Q: What is the target, and where is the site?

A: It is an Actinomycetes ROK family protein, possibly just one domain. The site spans several strands, neighbouring loops and a little helix. All structures and binding effects here are computed, not measured.

Q: The target sequence is: MSGSVLAVDIGGTKFAVALVDSDGNVRAARRTATPPGGDARALWKALGGLVDSLLDGAAADGLINGDAAAGGVVAGVGIGCGGPMTWPEGAVSPLNMPGWRGFPLRAKLAERFPGVPVRIHNDARRLHR

The starting design, an 82-residue minibinder, is: SFEKANKSDGIFENEEDRDILKRVAKKAMKKYAKSKEDAFLLFAAILKAFLRMQERGEKITEKKLAKEIKKLFEEQKKEAAQ

The predicted pose of the binder on its target:
């Protein structure tokens, strides 16, 4: 299995992550509650833990290779996060998650997946904020 | 295979919802994705649409999910035109 996309959805109530292949199959998906009142570190730790859990589980189930920490078969990352964001940096300020203000979400995920293209949902549209 | 894709913290109530998502994703990629990177964002949008419908207690159908995705993309296009 190669060429799966890691889809990341950031919401005020829950985070969700999925591995989706080129045919649109969701190979694996997980969700977790967004930490209520979480600061930037707690929110990032929750997301990072969810991503780790997804990849480790998929590797254990034979859906990707055994090097889940490196994300060896992740061909791209797509991020959906509402609210204002900087462009092209992808720092986000979702209104319903006050712990993230100018949080470098795109850069953090790019650091976690070196050499993998990371795109962030631009539904914030570079609002004048 | 479904059980592996959909653990206890998974997102699907049943295998039909996963099959619906697959069919909608394939159609949406054909209609909206102009590049490989568009597909990354498209999958994130599909995930958001699915979860919003599920949170509202809506029955997942191909027609309703496609409509929700289109709504999200039209909002994005309006903002991008600014």
């Amino acid at each position: 299995m190669s060429g799966s996309v890691l889809a990341v959805d950031i919401g005020g109530t829950k985070f969700a992550v999925a591995l989706v292949d080129s045919d649109g199959n969701v190979r694996a998906a997980r969700r977790t509650a967004t930490p209520p009142g979480g600061d930037a570190r707690a929110l990032w730790k929750a997301l990072g833990g969810l991503v780790d859990s997804l990849l480790d589980g998929a590797a254990a189930d034979g859906l990707i290779n055994g090097d889940a920490a490196a994300g060896g078969v992740v061909a791209g990352v797509g991020i959906g996060c509402g609210g204002p964001m900087t462009w092209p940096e992808g720092a986000v300020s979702p209104l319903n998650m006050p712990g993230w203000r100018g949080f470098p979400l795109r850069a953090k995920l790019a650091e976690r997946f070196p050499g993998v293209p990371v795109r962030i949902h631009n539904d914030a549209r570079r609002l004048h904020r | 295979s479904f059980e592996k894709a959909n653990k206890s913290d998974g997102i699907f109530e049943n295998e039909e919802d996963r099959d619906i998502l697959k069919r909608v994703a394939k159609k949406a990629m054909k209609k909206y994705a102009k590049s490989k990177e568009d597909a990354f964002l498209l999958f994130a949008a599909i995930l958001k649409a699915f979860l919003r419908m599920q949170e509202r207690g809506e029955k997942i159908t191909e027609k309703k999910l496609a409509k929700e995705i289109k709504k999200l993309f039209e909002e994005q296009k309006k903002e991008a035109a600014q």

What happens when the first trial makes the binder mutations F40K and A80S?

A: Phe40, in the third helix, rests against target Val5, Gly76, Val77 and Pro117; Ala80 grazes target Arg125. Predicted binding is greatly reduced, and the binder cannot be placed reliably. Charge on that nonpolar patch may be responsible, but the mutations are not separated.

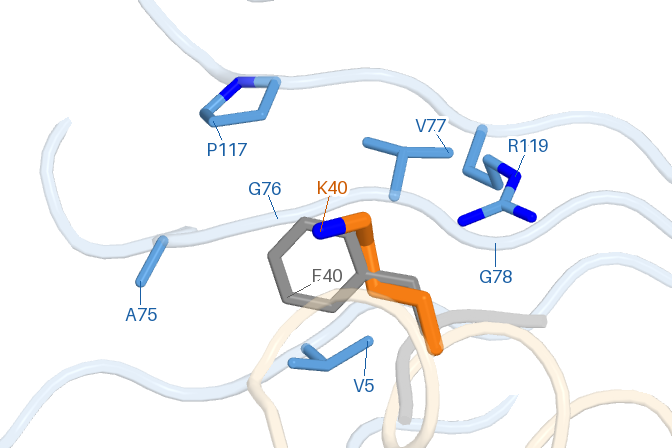
F40K near target Val5, Val77 and Pro117, with the old side chain gray, the new one orange and target residues blue. Only one of the repeated predictions is pictured each time, with dashes for its possible hydrogen bonds; the text follows the consensus of the predictions, so the two can differ.

Q: And F40E alone?

A: This replaces the same ring, and predicted binding is again greatly reduced. Glutamate keeps target Val5 and Gly76 but loses Val77 and Pro117. It probably covers the patch poorly and is costly to strip of water.

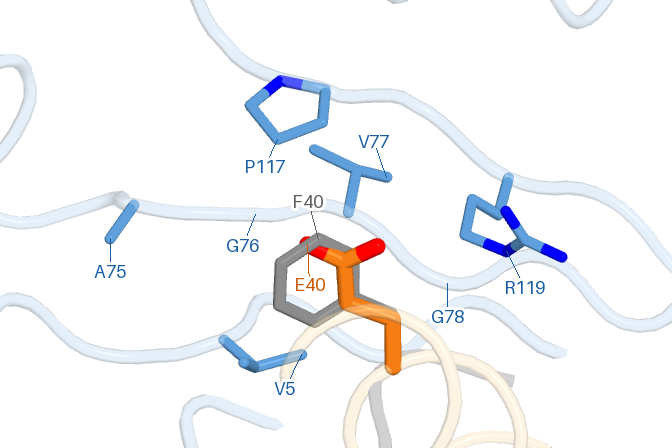
F40E near target Val5, Gly76, Val77 and Pro117.

Q: What about D9S with A44I?

A: Binder Asp9, in a loop, forms a salt bridge with target Arg30, while Ala44 touches target Ile79. The pair reduces predicted binding. Serine keeps a backbone hydrogen bond to target Arg31 but loses the bridge, isoleucine adds target Gly78, and the binder shifts. Either lost charge pairing or added bulk could explain it.

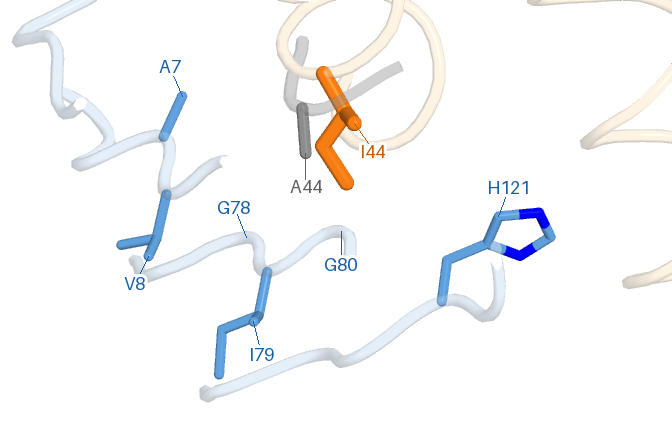
A44I near target Gly78 and Ile79.

Q: What does K26M do?

A: Lys26, in the second helix, only brushes target Asp23. Predicted binding is essentially unchanged. Methionine makes fuller contact with that aspartate, but a nonpolar chain probably gains little there. The starting design remains the running best.

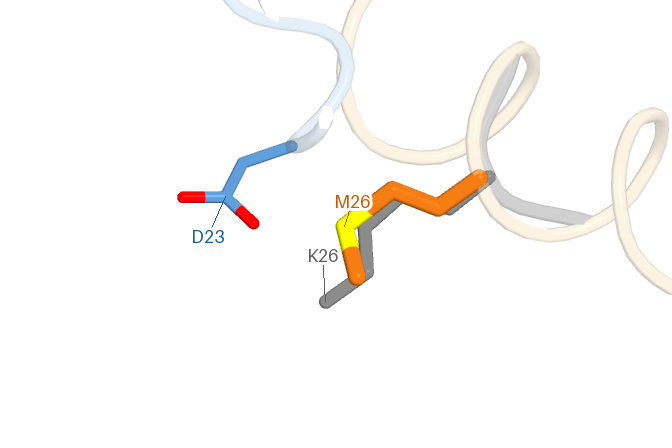
K26M beside target Asp23.

Q: How does F43Q fare?

A: Phe43, in the third helix, lies against target Val5 and Val20. With glutamine, predicted binding is improved, making this the running best. It retains both valine contacts and hydrogen-bonds to the backbone of target Gly3, Val20 and Asp21. The amide likely satisfies polar groups that a phenyl ring cannot. The binder also shifts, bringing its Ala25 and Met29 against target Gly24 while giving up some contacts near its N-terminus.

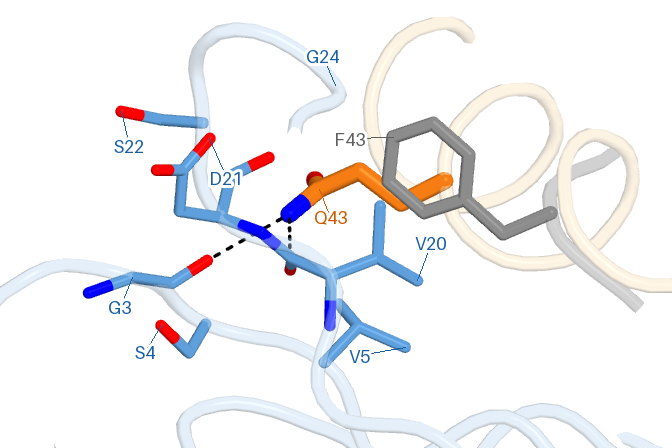
F43Q among target Gly3, Val5, Val20 and Asp21.

Q: With Gln43 in place, what about L41M?

A: Leu41 now leans on target His121. Predicted binding stays about the same, so leucine is kept. Methionine only skims target Arg119 and His121, suggesting that close contact here matters little.

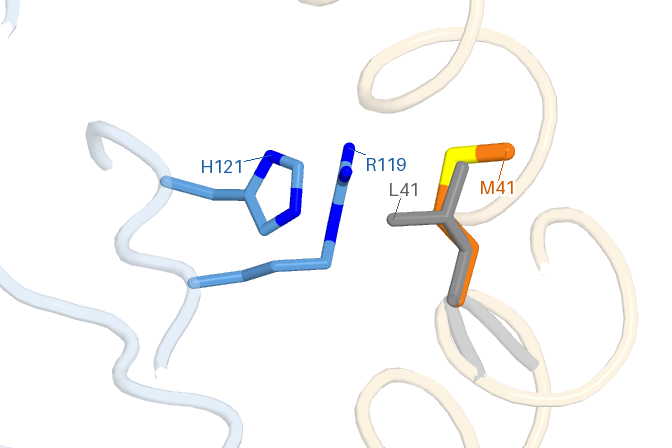
L41M near target Arg119 and His121.

Q: What comes of Q43R with E79M?

A: Gln43 makes those backbone bonds, and Glu79, in the fourth helix, hydrogen-bonds to target His121 and the backbone of Asn122. Predicted binding is sharply reduced. Arginine retains the bonds at 43, whereas methionine trades glutamate's for contact with target Arg125. That loss may matter, though arginine's bulk and charge could too.

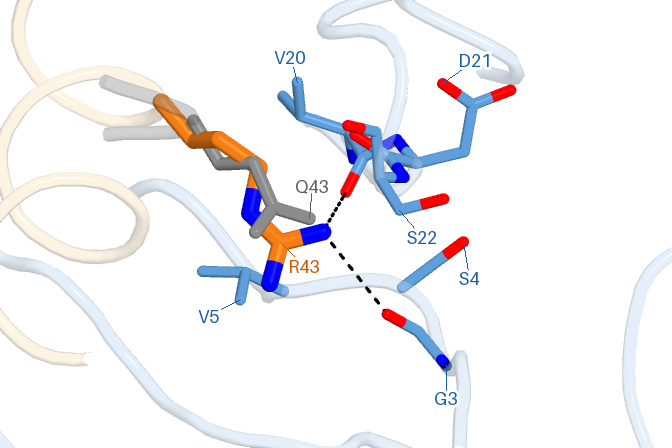
Q43R near target Gly3, Val20 and Asp21.

Q: And L72F?

A: Leu72, in the fourth helix, has no lasting target contact. The mutation reduces predicted binding. The ring reaches target His121, but the binder moves, and its Gln43 loses the bond to target Gly3 while its Met29 leaves target Asp23 and Gly24. The new contact seems to cost more than it brings.

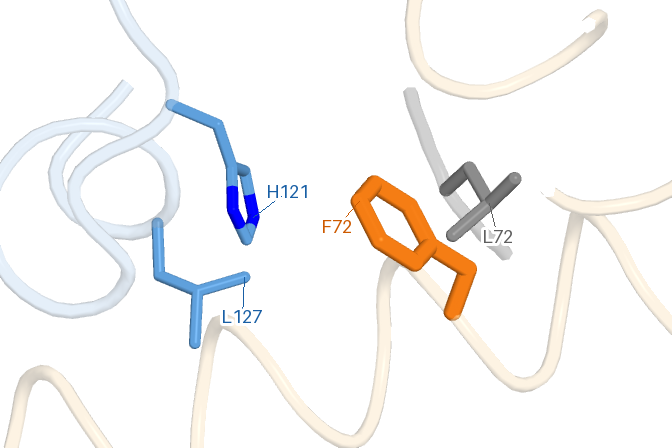
L72F near target His121 and Leu127.

Q: What about L21I with E75R?

A: Leu21 lightly touches target Val26, and Glu75 has no consistent partner. Here predicted binding is greatly reduced. Isoleucine loses that touch, while arginine hydrogen-bonds to the backbone of target Asp123. Positive charge near target Arg125 and Arg126 may be unwelcome, or isoleucine may disturb the binder's second helix.

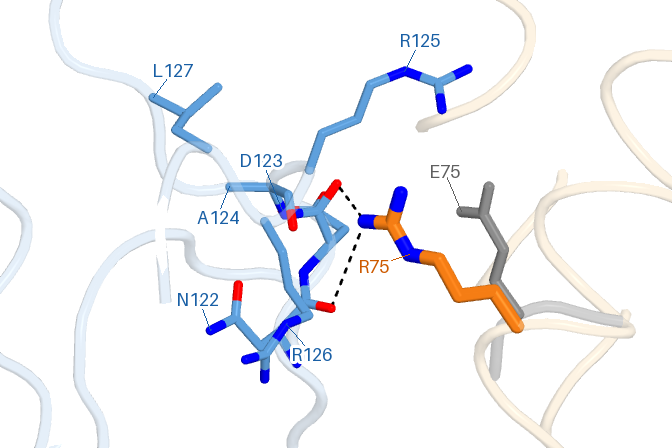
E75R near target Asp123, Arg125 and Arg126.

Q: How does I46Y turn out?

A: Ile46, in the third helix, sits against target Gly24. Predicted binding is reduced by a wide margin. Tyrosine adds target Val20, but binder Met29 loses target Asp23 and Gly24, and binder Asp9 loses its backbone bond to target Arg31. The ring may be too large for a close fit against this loop.

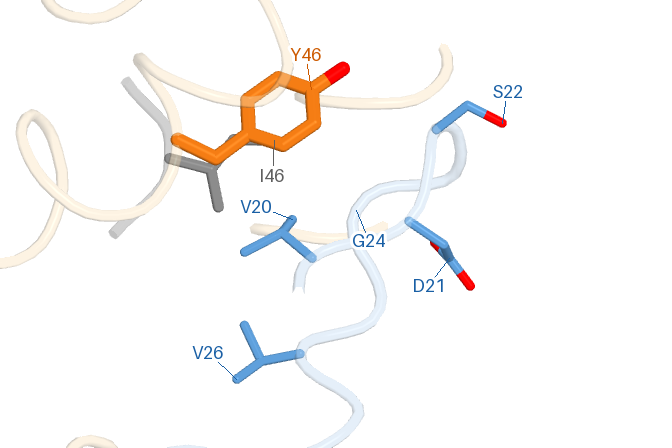
I46Y near target Val20 and Gly24.

Q: What happens with A25E and A80V?

A: Ala25 also nestles against target Gly24, while Ala80 now makes no regular contact. Together they greatly reduce predicted binding, leaving no dependable placement. Glutamate might crowd the target loop, although valine's share is unknown.

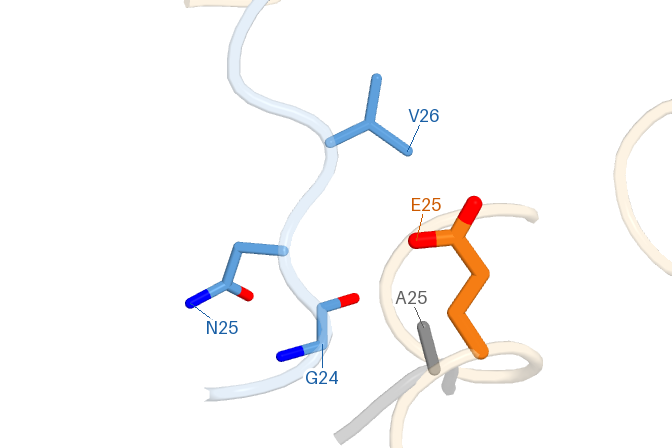
A25E near target Gly24, Asn25 and Val26.

Q: And I46E with E79S?

A: These replace the side chains contacting target Gly24 and target His121 and Asn122, respectively. Predicted binding is heavily reduced, and the binder's position becomes uncertain. Introducing charge at a snug contact or shortening a hydrogen-bonding side chain could each be harmful.

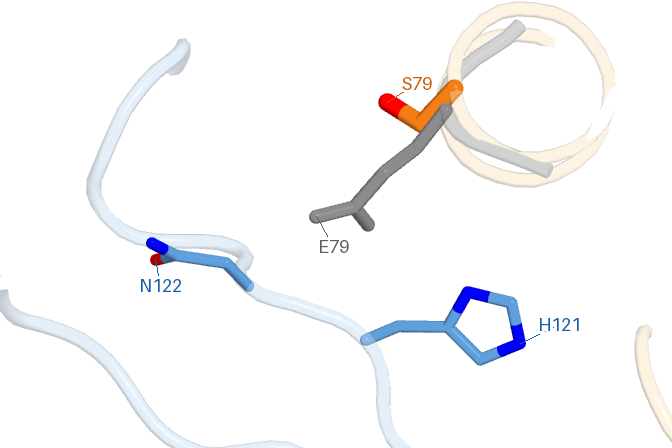
E79S near target His121 and Asn122, with the variant overlaid on the earlier design's pose.

Q: What about K48F with R52M?

A: Both lie in the third helix. Lys48 forms salt bridges with target Asp9 and Asp123, and Arg52 with Asp123. Predicted binding is improved, and both mutations join Gln43 in the running best. Phenylalanine settles against target Val8, Asp9, Ile79 and Gly80, while methionine meets target Arg125. Covering these strands may be worth more than salt bridges, which compete with water, but this trial cannot divide the credit.

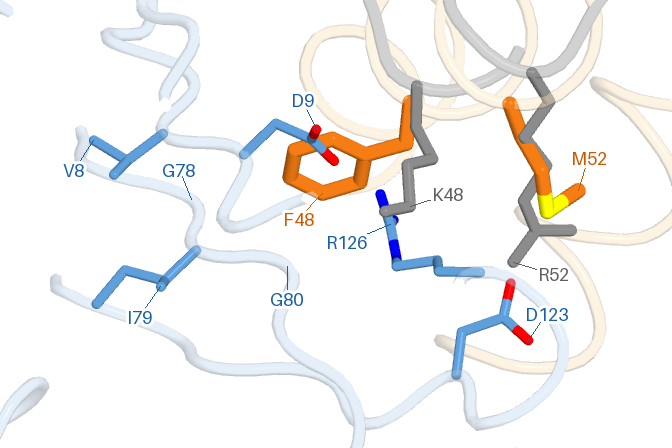
K48F and R52M near target Val8, Asp9, Ile79, Gly80 and Asp123.

Q: From there, what do Q43R and F48L do?

A: Gln43 bonds to three target residues through their backbone, and Phe48 covers the strand patch. Predicted binding is greatly reduced. Arginine loses the bond to target Val20, and leucine no longer reaches target Val8 or Ile79. Either loss could account for it.

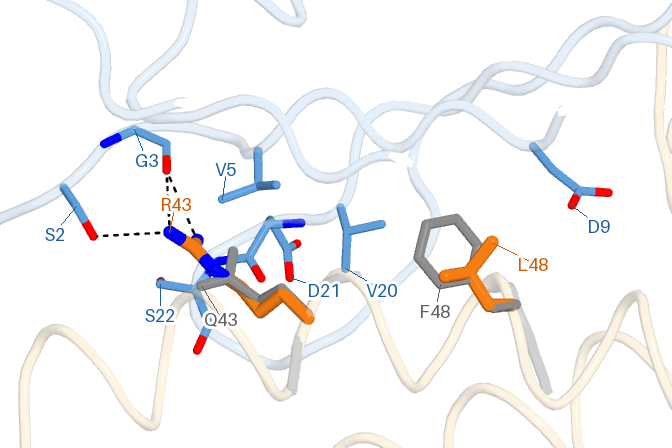
Q43R and F48L near target Gly3, Asp9, Val20 and Asp21.

Q: How about E75M?

A: Glu75 now forms a salt bridge with target Arg125. The mutation leaves predicted binding about level and is not kept. Methionine lies along the same arginine, so the bridge appears dispensable.

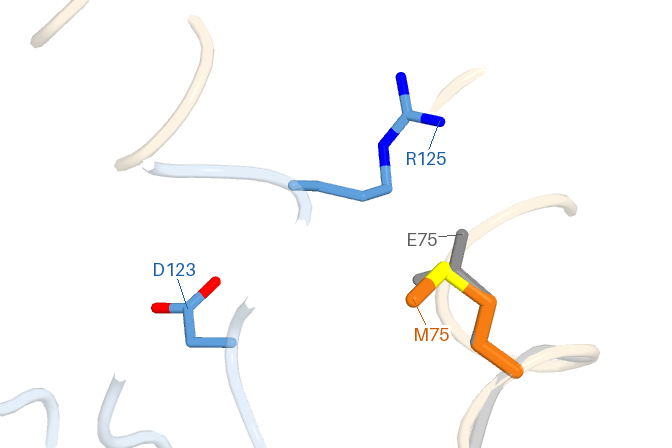
E75M near target Asp123 and Arg125.

Q: And G10L with M52R?

A: Gly10, in a binder loop, grazes target Ala29 and Arg31; Met52 contacts target Arg125. Predicted binding is practically unchanged, and neither is adopted. Leucine's backbone bonds to target Arg31, while arginine regains target Asp123 but sits near the like charge of Arg126. This hints that Phe48 drove the earlier gain, though G10L clouds the comparison.

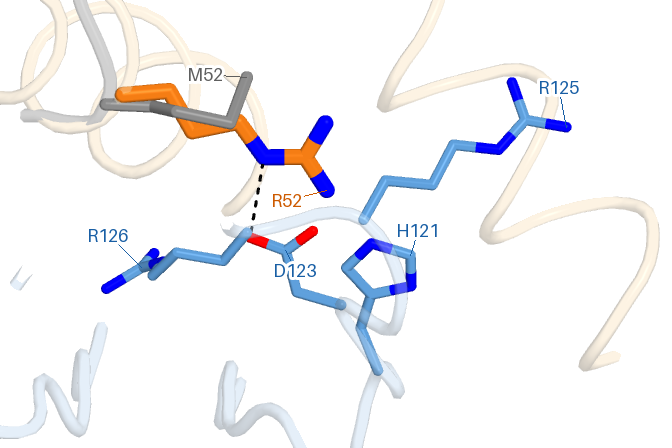
M52R near target Asp123, Arg125 and Arg126.

Q: What does F40L do?

A: Phe40 covers target Val5, Gly76, Val77, Pro117 and now Arg119. Predicted binding holds roughly steady, and phenylalanine stays. Leucine touches target Val5, Ala75 and Pro117. Set beside the charged replacements, this suggests the patch needs nonpolar bulk, though not necessarily a ring.

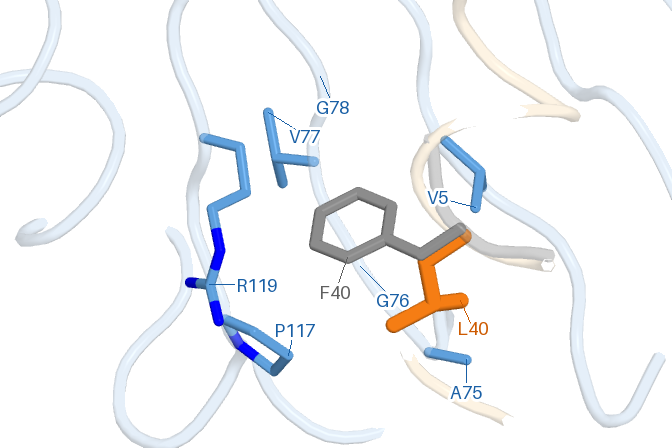
F40L near target Val5, Ala75 and Pro117.

Q: What about A44V with E55L?

A: Ala44 now just brushes target Ala7 and Gly78, and Glu55 hydrogen-bonds to the backbone of target Gly12. Predicted binding is steeply reduced. Valine presses against Gly78, while leucine loses the bond and grazes target His128. That bond also disappears in trials with unchanged predictions, so crowding at 44 is plausible but unproven.

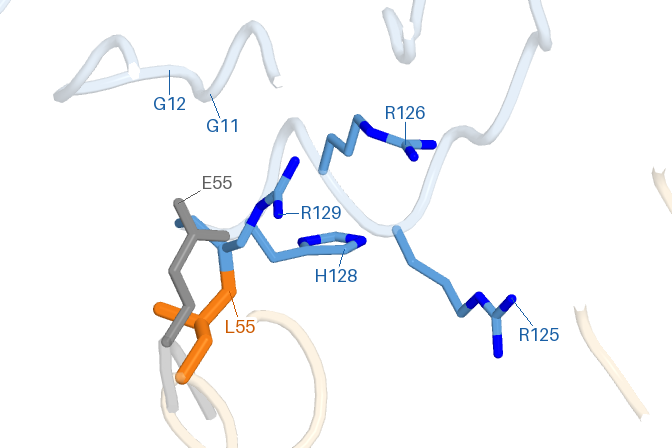
E55L near target Gly12 and His128.

Q: Which design is best overall?

A: The one carrying F43Q, K48F and R52M. Its predicted binding is greatly improved over the start, and its interface is modelled with confidence.

Its sequence is: SFEKANKSDGIFENEEDRDILKRVAKKAMKKYAKSKEDAFLLQAAILFAFLMMQERGEKITEKKLAKEIKKLFEEQKKEAAQ

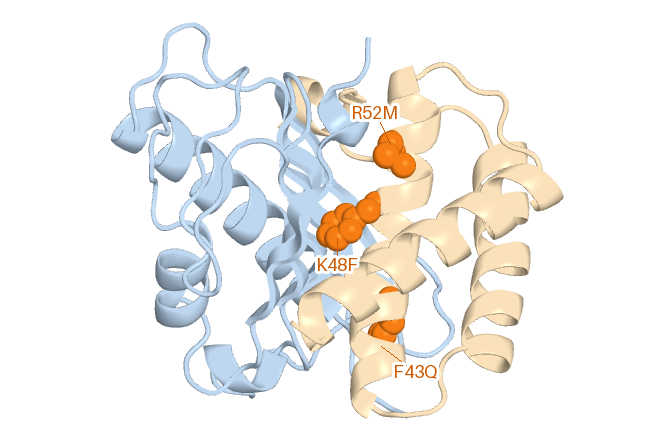
The final complex, with the target pale blue, the binder pale orange and side chains that differ from the start as orange spheres.

Q: What does this target want from a binder?

A: The predictions favor an interface carried by the binder's third helix. Position 40 suits phenylalanine or leucine over target Val5 and Pro117. Position 43 suits glutamine, which combines valine contacts with backbone hydrogen bonds. Phenylalanine at 48 covers the strands around target Val8 and Ile79, with methionine at 52, although arginine seems tolerated there. Methionine makes little difference at 26, 41 or 75.

They disfavor charge at 40, tyrosine at 46 and phenylalanine at 72. Less certainly, since the evidence comes from paired mutations, they favor keeping alanine at 25 and 44, keeping Glu79 against target His121 and Asn122, and avoiding glutamate at 46 and arginine at 43 or 75.